A tryptophan on one of the helices of a DUF1493 family protein from Spirosoma was the landmark of this site, with hydrophobic side chains nearby and a glutamate and a glutamine farther along. The binder was an antibody Fv, and the target sequence may represent just one domain of its protein.

Target: MDELFTRLGQQWDETGFFGLLRDQNLRFDLGEQALEILKEIDFSELDQIPKQYISLLWFIPISMEWQGQRLADRTEKSILHQYIKLQSEILNELERILDVP

Starting heavy and light chains: VH: QVQLVQSGGEVKKPGASVKVSCKASGYTSTFYFLSWVRQAPGQGLEWMGWIFPIFGRTNYEQKFQGRVTMTTDTSTGTAYMELRSLTSDDTAVYYCARYSFPSISSLFFLVLDVWGQGTTVTVSS VL: DIQLTQSPDSLAVSLGERATINCKSSQSLILLANGKNGLAWYQQKPGQPPKLLIYWASKRFSGVPDRFSGSGSGTDFTLTISSLQAEDVAVYYCQQGYLLILTFGGGTKVDIK

Predicted starting complex, target first:
Amino acid sequence: MDELFTRLGQQWDETGFFGLLRDQNLRFDLGEQALEILKEIDFSELDQIPKQYISLLWFIPISMEWQGQRLADRTEKSILHQYIKLQSEILNELERILDVP
Amino acid sequence: QVQLVQSGGEVKKPGASVKVSCKASGYTSTFYFLSWVRQAPGQGLEWMGWIFPIFGRTNYEQKFQGRVTMTTDTSTGTAYMELRSLTSDDTAVYYCARYSFPSISSLFFLVLDVWGQGTTVTVSS
Amino acid sequence: DIQLTQSPDSLAVSLGERATINCKSSQSLILLANGKNGLAWYQQKPGQPPKLLIYWASKRFSGVPDRFSGSGSGTDFTLTISSLQAEDVAVYYCQQGYLLILTFGGGTKVDIK
Repeated sequence: MDELFTRLGQQWDETGFFGLLRDQNLRFDLGEQALEILKEIDFSELDQIPKQYISLLWFIPISMEWQGQRLADRTEKSILHQYIKLQSEILNELERILDVP
Repeated sequence: QVQLVQSGGEVKKPGASVKVSCKASGYTSTFYFLSWVRQAPGQGLEWMGWIFPIFGRTNYEQKFQGRVTMTTDTSTGTAYMELRSLTSDDTAVYYCARYSFPSISSLFFLVLDVWGQGTTVTVSS
Repeated sequence: DIQLTQSPDSLAVSLGERATINCKSSQSLILLANGKNGLAWYQQKPGQPPKLLIYWASKRFSGVPDRFSGSGSGTDFTLTISSLQAEDVAVYYCQQGYLLILTFGGGTKVDIK
């Protein structure tokens, strides 16, 4: 298992961005780290997306939409707009990563 | 061309099981969610669950949890739905249908763009 | 769970006249990520599988005639057939797929008067 895969998996752990987000603990500093990890992923030279990476990536869009809806009831509009901006950036990277031939 | 071709109709007795196949062609089926939807005579559409073939991950509608198993054979591009402990209430046409992914943002909205022809399962004593 | 209620259960419309089908959701279908409504419409003719007509509440699927249009936002949605044709006799279903759980409306049967 390569170092990038391990770092991505840690984002789902109890101290990672996606892990803390599940508990409605929004950490933008960790969200930027998760985004930078996603930017390092490049499958453009591969015929198929590595299966192990898909297991860590496929639920990100759903998790962020669900947790964002939960946060919307509890969060200032300026913070929610910052969240939506981060969501958009992460989804753009996922589209790049998962939309390879 | 993108197609889903299902196995033929079946007649079963109460208490038996049925396994319906759905063969995908014209696309790389491992990257697409596949849903199973049934329709009893004169009734509406009832979602049963989906499978994400690349991992064999499934999500079953609560009504079917414990009675249904969805699997894939990636070497043939064929998906299977097995429904156990059949009763007459399970008499229906069973469809497989593919989720379309026009972009990553579509993951939160499963839309079924290609449907199989349907498989009639009749449960009678 | 999100429930979809369609109305009417059936309607009869003269050839060339307007058909209107409603779908009401128990909760908003607006997605945070893109501001779009996660609602689709399907047509099912007798003896055939359903076919996708409309997605994102208002976007026609490839090959769907422009007499079919979708509208609405949040919880209230409408499918309109602007000039009913003989081949439009079918049952119409709305569907939501929020967070990977699919729910269908009960269906609306459209017949020629």

All structures and outcomes here were computed, with each effect taken from a comparison of predicted interfaces, and none was measured. Numbering runs sequentially along each chain and follows no antibody scheme. Binder residues are labelled heavy or light.

At the start, heavy F33, W50, F52, F55 and R57 gathered around that tryptophan, target W58, while CDR-H3 lay over target P61 and L91. The backbone of CDR-L1 hydrogen-bonded to target E65 and Q69, and CDR-L3 rested on target I62 and W66. Each mutant carried one replacement and was compared with the working design, meaning the best so far.

Light L99Q ranked about level with the starting design and was not kept. The CDR-L3 leucine had lain against target I62 and W66, and glutamine held on to W66 alone. The contact with I62 seemed dispensable here.

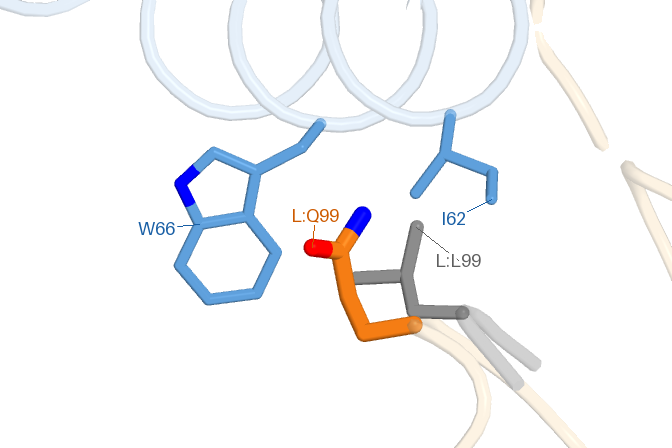
Light L99Q beside target I62 and W66, with the old side chain gray, the new one orange and target residues blue. In every panel, a dashed line is a polar contact in that particular model; only those that persist from model to model count as bonds in the text.

Heavy F33W left predicted binding essentially unchanged, so phenylalanine stayed. Either ring in this CDR-H1 position leaned on target W58. The larger indole brought no evident benefit, even though light L32 also reached target L80 in this model.

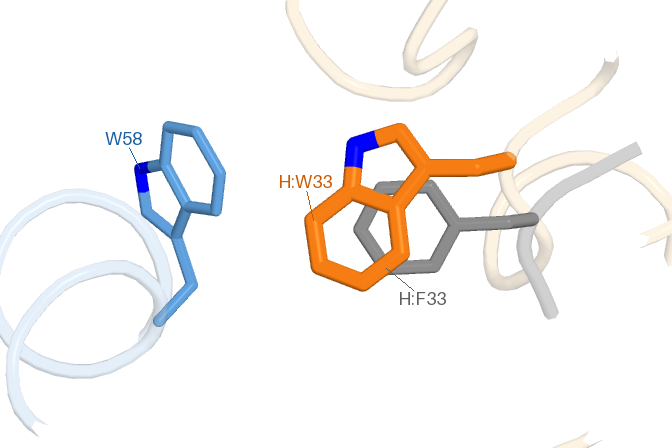
Heavy F33W next to target W58.

Light Y98S made no appreciable difference to the ranking and was set aside. The CDR-L3 tyrosine had only grazed target E65, W66 and Q69, and serine had no consistent partner. The ring apparently contributed little.

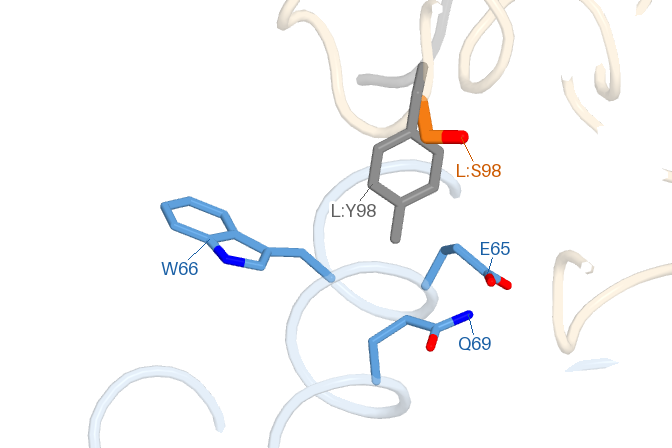
Light Y98S with target E65, W66 and Q69.

With light L99D, the modelled interaction got weaker. Aspartate kept target W66 and lost I62, and heavy F108 came away from target L91. Since glutamine had given up I62 without penalty, the likelier cost was placing a short, charged side chain against a hydrophobic patch.

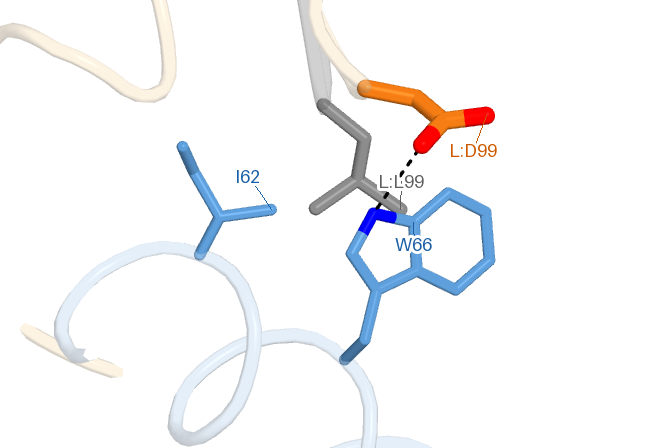
Light L99D near target I62 and W66.

Light L31N ranked lower than the working design. Both leucine and asparagine lay against target E65 from CDR-L1, so the contacts did not explain the drop. Leucine may have been a better cover for the nonpolar stem of the glutamate.

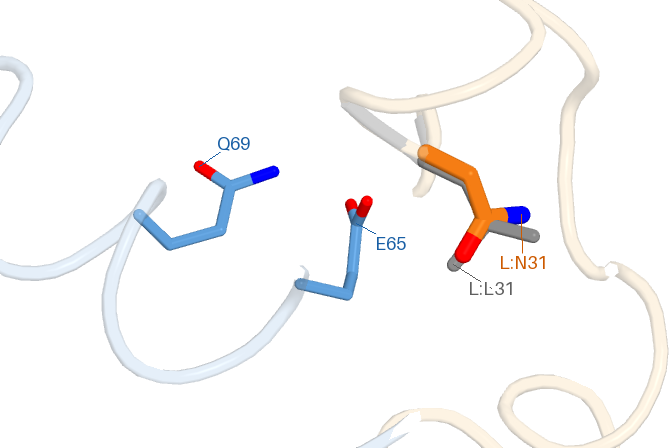
Light L31N alongside target E65 and Q69.

Predicted binding was weaker for light L32F. The CDR-L1 leucine had nestled against target G68, Y83 and I84 while its backbone hydrogen-bonded to E65. Phenylalanine preserved all this and reached target Q69 and Q87 as well, and light Y98 gained hydrogen bonds to E65 and Q69. The wider contact did not pay off, perhaps because a rigid ring fitted the space beside the glycine less comfortably.

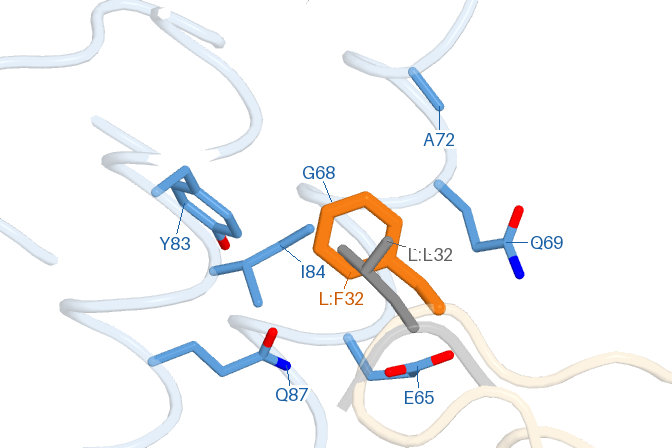
Light L32F among target E65, G68, Q69, Y83, I84 and Q87.

Heavy F31R strengthened the modelled interaction and became the working design. The CDR-H1 phenylalanine had rested on target I54, whereas arginine merely brushed target L98 and D99. Elsewhere, the backbone of heavy I104 gained a hydrogen bond to target E95. A positive charge may have suited this acidic edge, though no salt bridge appeared and the benefit could have been indirect.

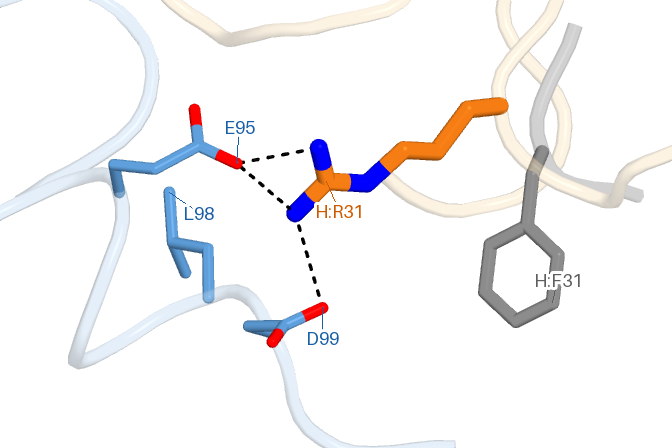
Heavy F31R near target E95, L98 and D99, with the old binder laid onto the new pose.

Light L32Y ranked far lower. Tyrosine retained the backbone bond to target E65 and the contacts with G68 and I84, but traded Y83 for Q69, A72 and L80. Heavy F52 also lost its hold on target W58. Both aromatic replacements had now fared worse than leucine, suggesting that a ring here disturbed the way the antibody sat.

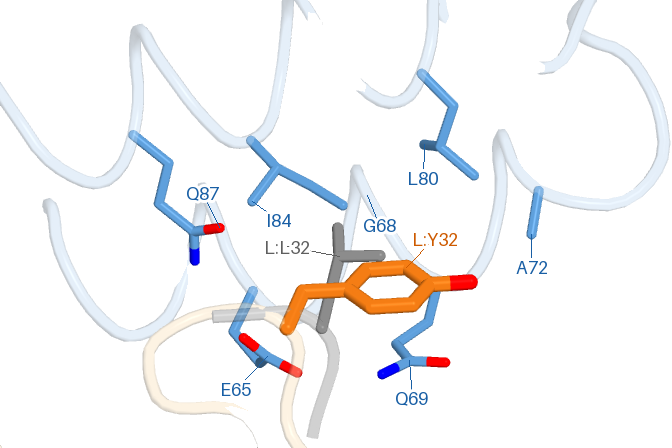
Light L32Y among target E65, G68, Q69, A72, L80, I84 and Q87.

The modelled interaction weakened with light A33T. Alanine in CDR-L1 had contributed only a backbone hydrogen bond to target E65. Threonine kept it, added hydrogen bonds to target E65 and Q87, and touched L91. These gains did not account for the outcome, although a polar group must shed water to enter an interface, and new bonds may not repay that cost.

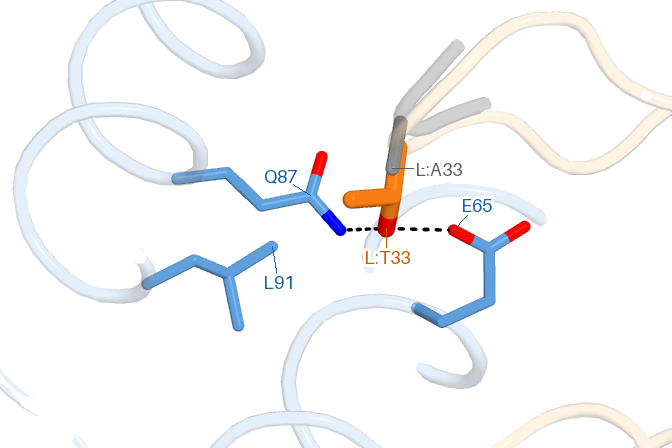
Light A33T with target E65, Q87 and L91.

Predicted binding was stronger with heavy F55I, which was carried forward. In the working design, this CDR-H2 phenylalanine had touched target I54 and W58. Isoleucine met both and also S55. The compact, branched side chain probably sat more snugly against the helix while remaining hydrophobic.

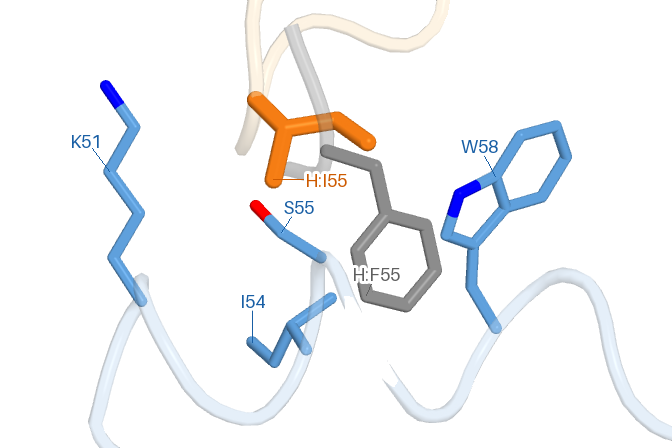
Heavy F55I against target K51, I54, S55 and W58, with the old binder laid onto the new pose.

Heavy S103Y ranked higher and joined the working design. Serine in CDR-H3 had scarcely reached target E95, but tyrosine spread across target I49, I54 and L98. Covering this hydrophobic patch plausibly outweighed the contact that neighbouring heavy I104 lost with E95.

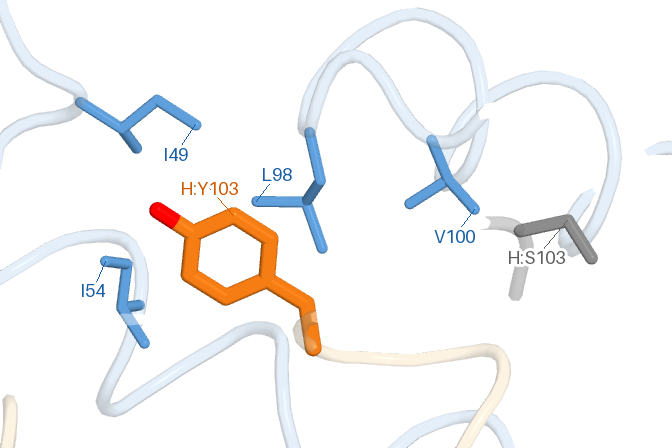
Heavy S103Y with target I49, I54, L98 and V100, the old binder laid onto the new pose.

Heavy I104V had no clear effect on predicted binding and was not adopted. Isoleucine had by then been resting on target P61, while valine lay against L91, L94 and E95, and heavy Y103 slipped off target I49. The gains and losses seemed to cancel.

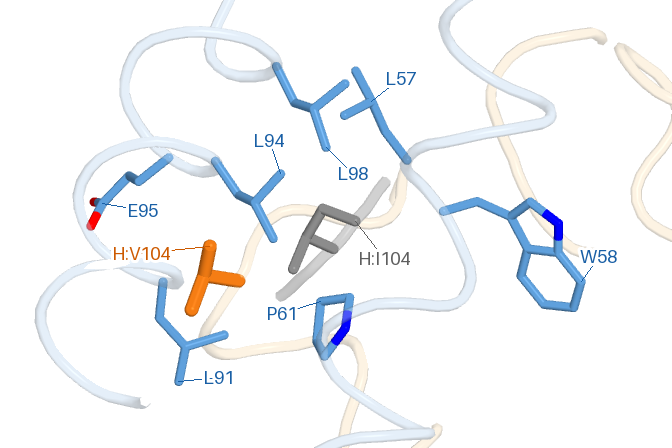
Heavy I104V surrounded by target W58, P61, L91, L94, E95 and L98.

The modelled interaction held steady with heavy R57K, and arginine remained. Both CDR-H2 side chains lay against target W58. Each offered a long stem and a positive tip, features that generally suit an indole ring, which may be why they were interchangeable.

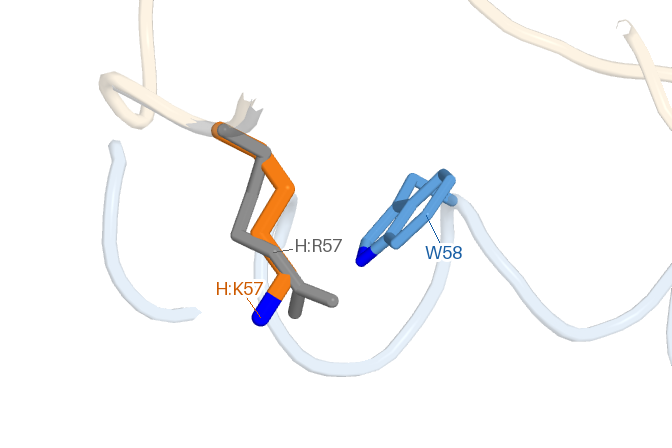
Heavy R57K beside target W58.

Light A33I ranked about the same as the working design, which kept its alanine. Isoleucine preserved the backbone bond to target E65 and added contact with Q87, S88 and L91. Across the interface, heavy R31 bonded to the backbone of target L98, heavy I104 reached L94, heavy Y103 exchanged I49 and L98 for D99, and heavy W50 left W58. Bulk was tolerated, hinting that threonine's difficulty had been its hydroxyl, although the two were tried in different backgrounds.

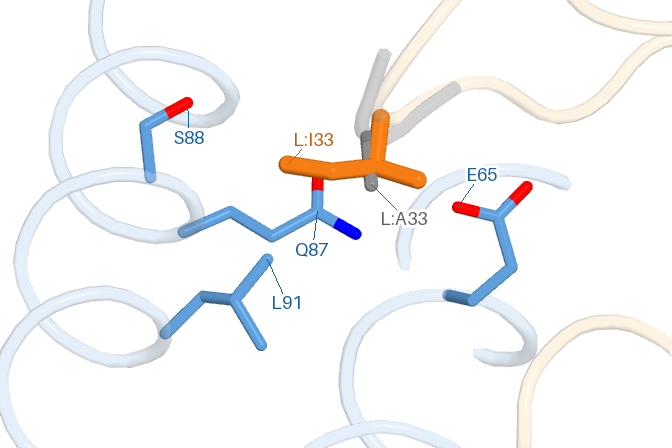
Light A33I with target E65, Q87, S88 and L91.

Predicted binding stayed much the same for light I30V, so it was passed over. This CDR-L1 position hydrogen-bonded to target Q69 through its backbone, which valine supplied just as isoleucine had.

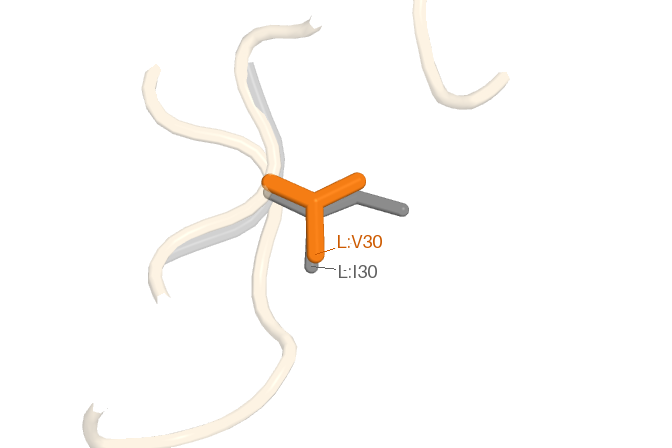
Light I30V, with no target residue close enough to be drawn.

Heavy I55P made the modelled interaction much weaker. Isoleucine had pressed against target I54 and W58, but proline only skimmed K51, I54 and S55 and no longer met the tryptophan. Heavy Y103 also lost target I49, while heavy I104 gained L94. Proline probably lacked the reach, and its constrained backbone may have reshaped CDR-H2.

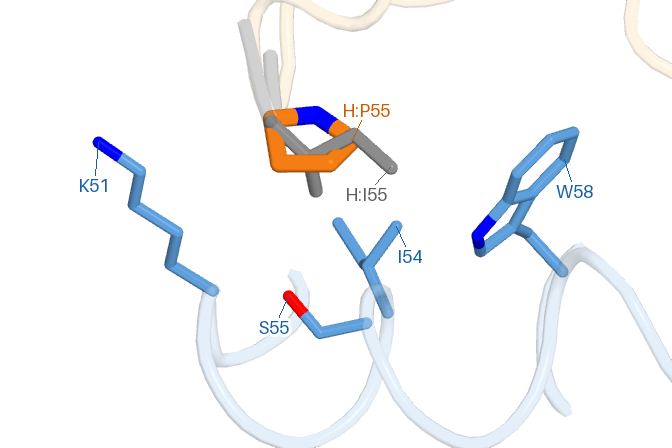
Heavy I55P near target K51, I54, S55 and W58.

Light Y98D ranked lower. Tyrosine had been in faint contact with target E65 and Q69, and aspartate found no stable partner. CDR-L3 shifted too, with light L99 moving from target W66 to W58 and light L100 picking up W66. Serine had been tolerated earlier, so a negative charge near E65 was a likelier cause than loss of the ring.

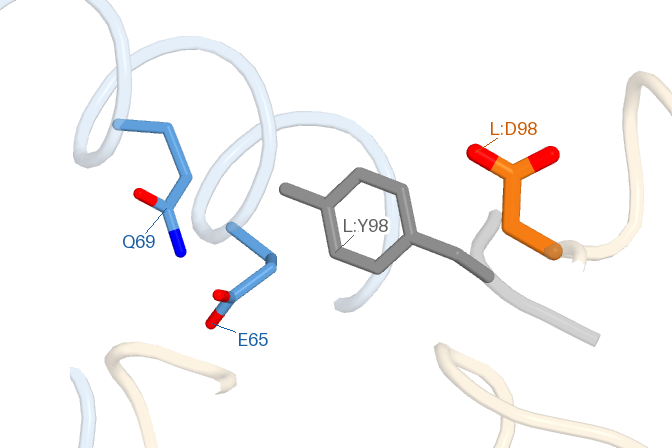
Light Y98D near target E65 and Q69.

The best design overall combined heavy F31R, F55I and S103Y with the original light chain. It ranked far higher than the start, and its interface was predicted with confidence.

Final heavy and light chains: VH: QVQLVQSGGEVKKPGASVKVSCKASGYTSTRYFLSWVRQAPGQGLEWMGWIFPIIGRTNYEQKFQGRVTMTTDTSTGTAYMELRSLTSDDTAVYYCARYSFPYISSLFFLVLDVWGQGTTVTVSS VL: DIQLTQSPDSLAVSLGERATINCKSSQSLILLANGKNGLAWYQQKPGQPPKLLIYWASKRFSGVPDRFSGSGSGTDFTLTISSLQAEDVAVYYCQQGYLLILTFGGGTKVDIK

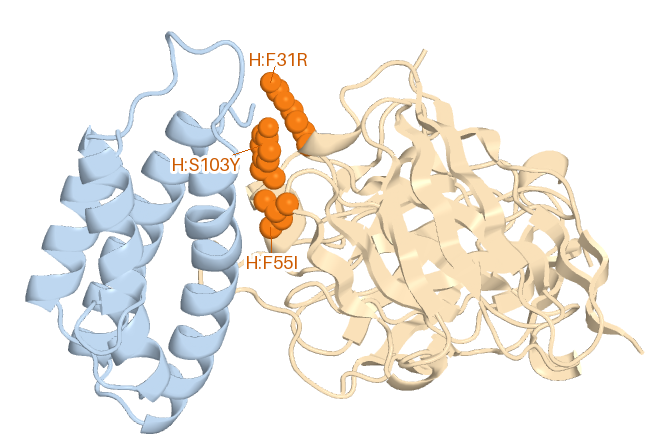
The final complex, with the target pale blue, the binder pale orange and side chains that differ from the start as orange spheres.

Taken together, the predictions favored hydrophobic cover for target W58 and I54. That meant aromatic rings at heavy 33, 50 and 52, isoleucine at heavy 55, and arginine or lysine at heavy 57. They also favored tyrosine at heavy 103 over target I49, I54 and L98, and arginine over phenylalanine at heavy 31, near the acidic edge. Heavy 104 accepted either isoleucine or valine, while heavy F108, never varied, covered target P61, E65 and L91.

On the light chain, the preferred designs kept the CDR-L1 backbone bonds to target E65 and Q69, with leucine at light 31 and 32 and a nonpolar residue at light 33. Leucine or neutral glutamine served at light 99, against target W66. The predictions argued most strongly against proline at heavy 55 and tyrosine at light 32, and also against phenylalanine at light 32, asparagine at light 31, threonine at light 33 and aspartate at light 98 or 99. Extra contacts alone were no guarantee of stronger predicted binding.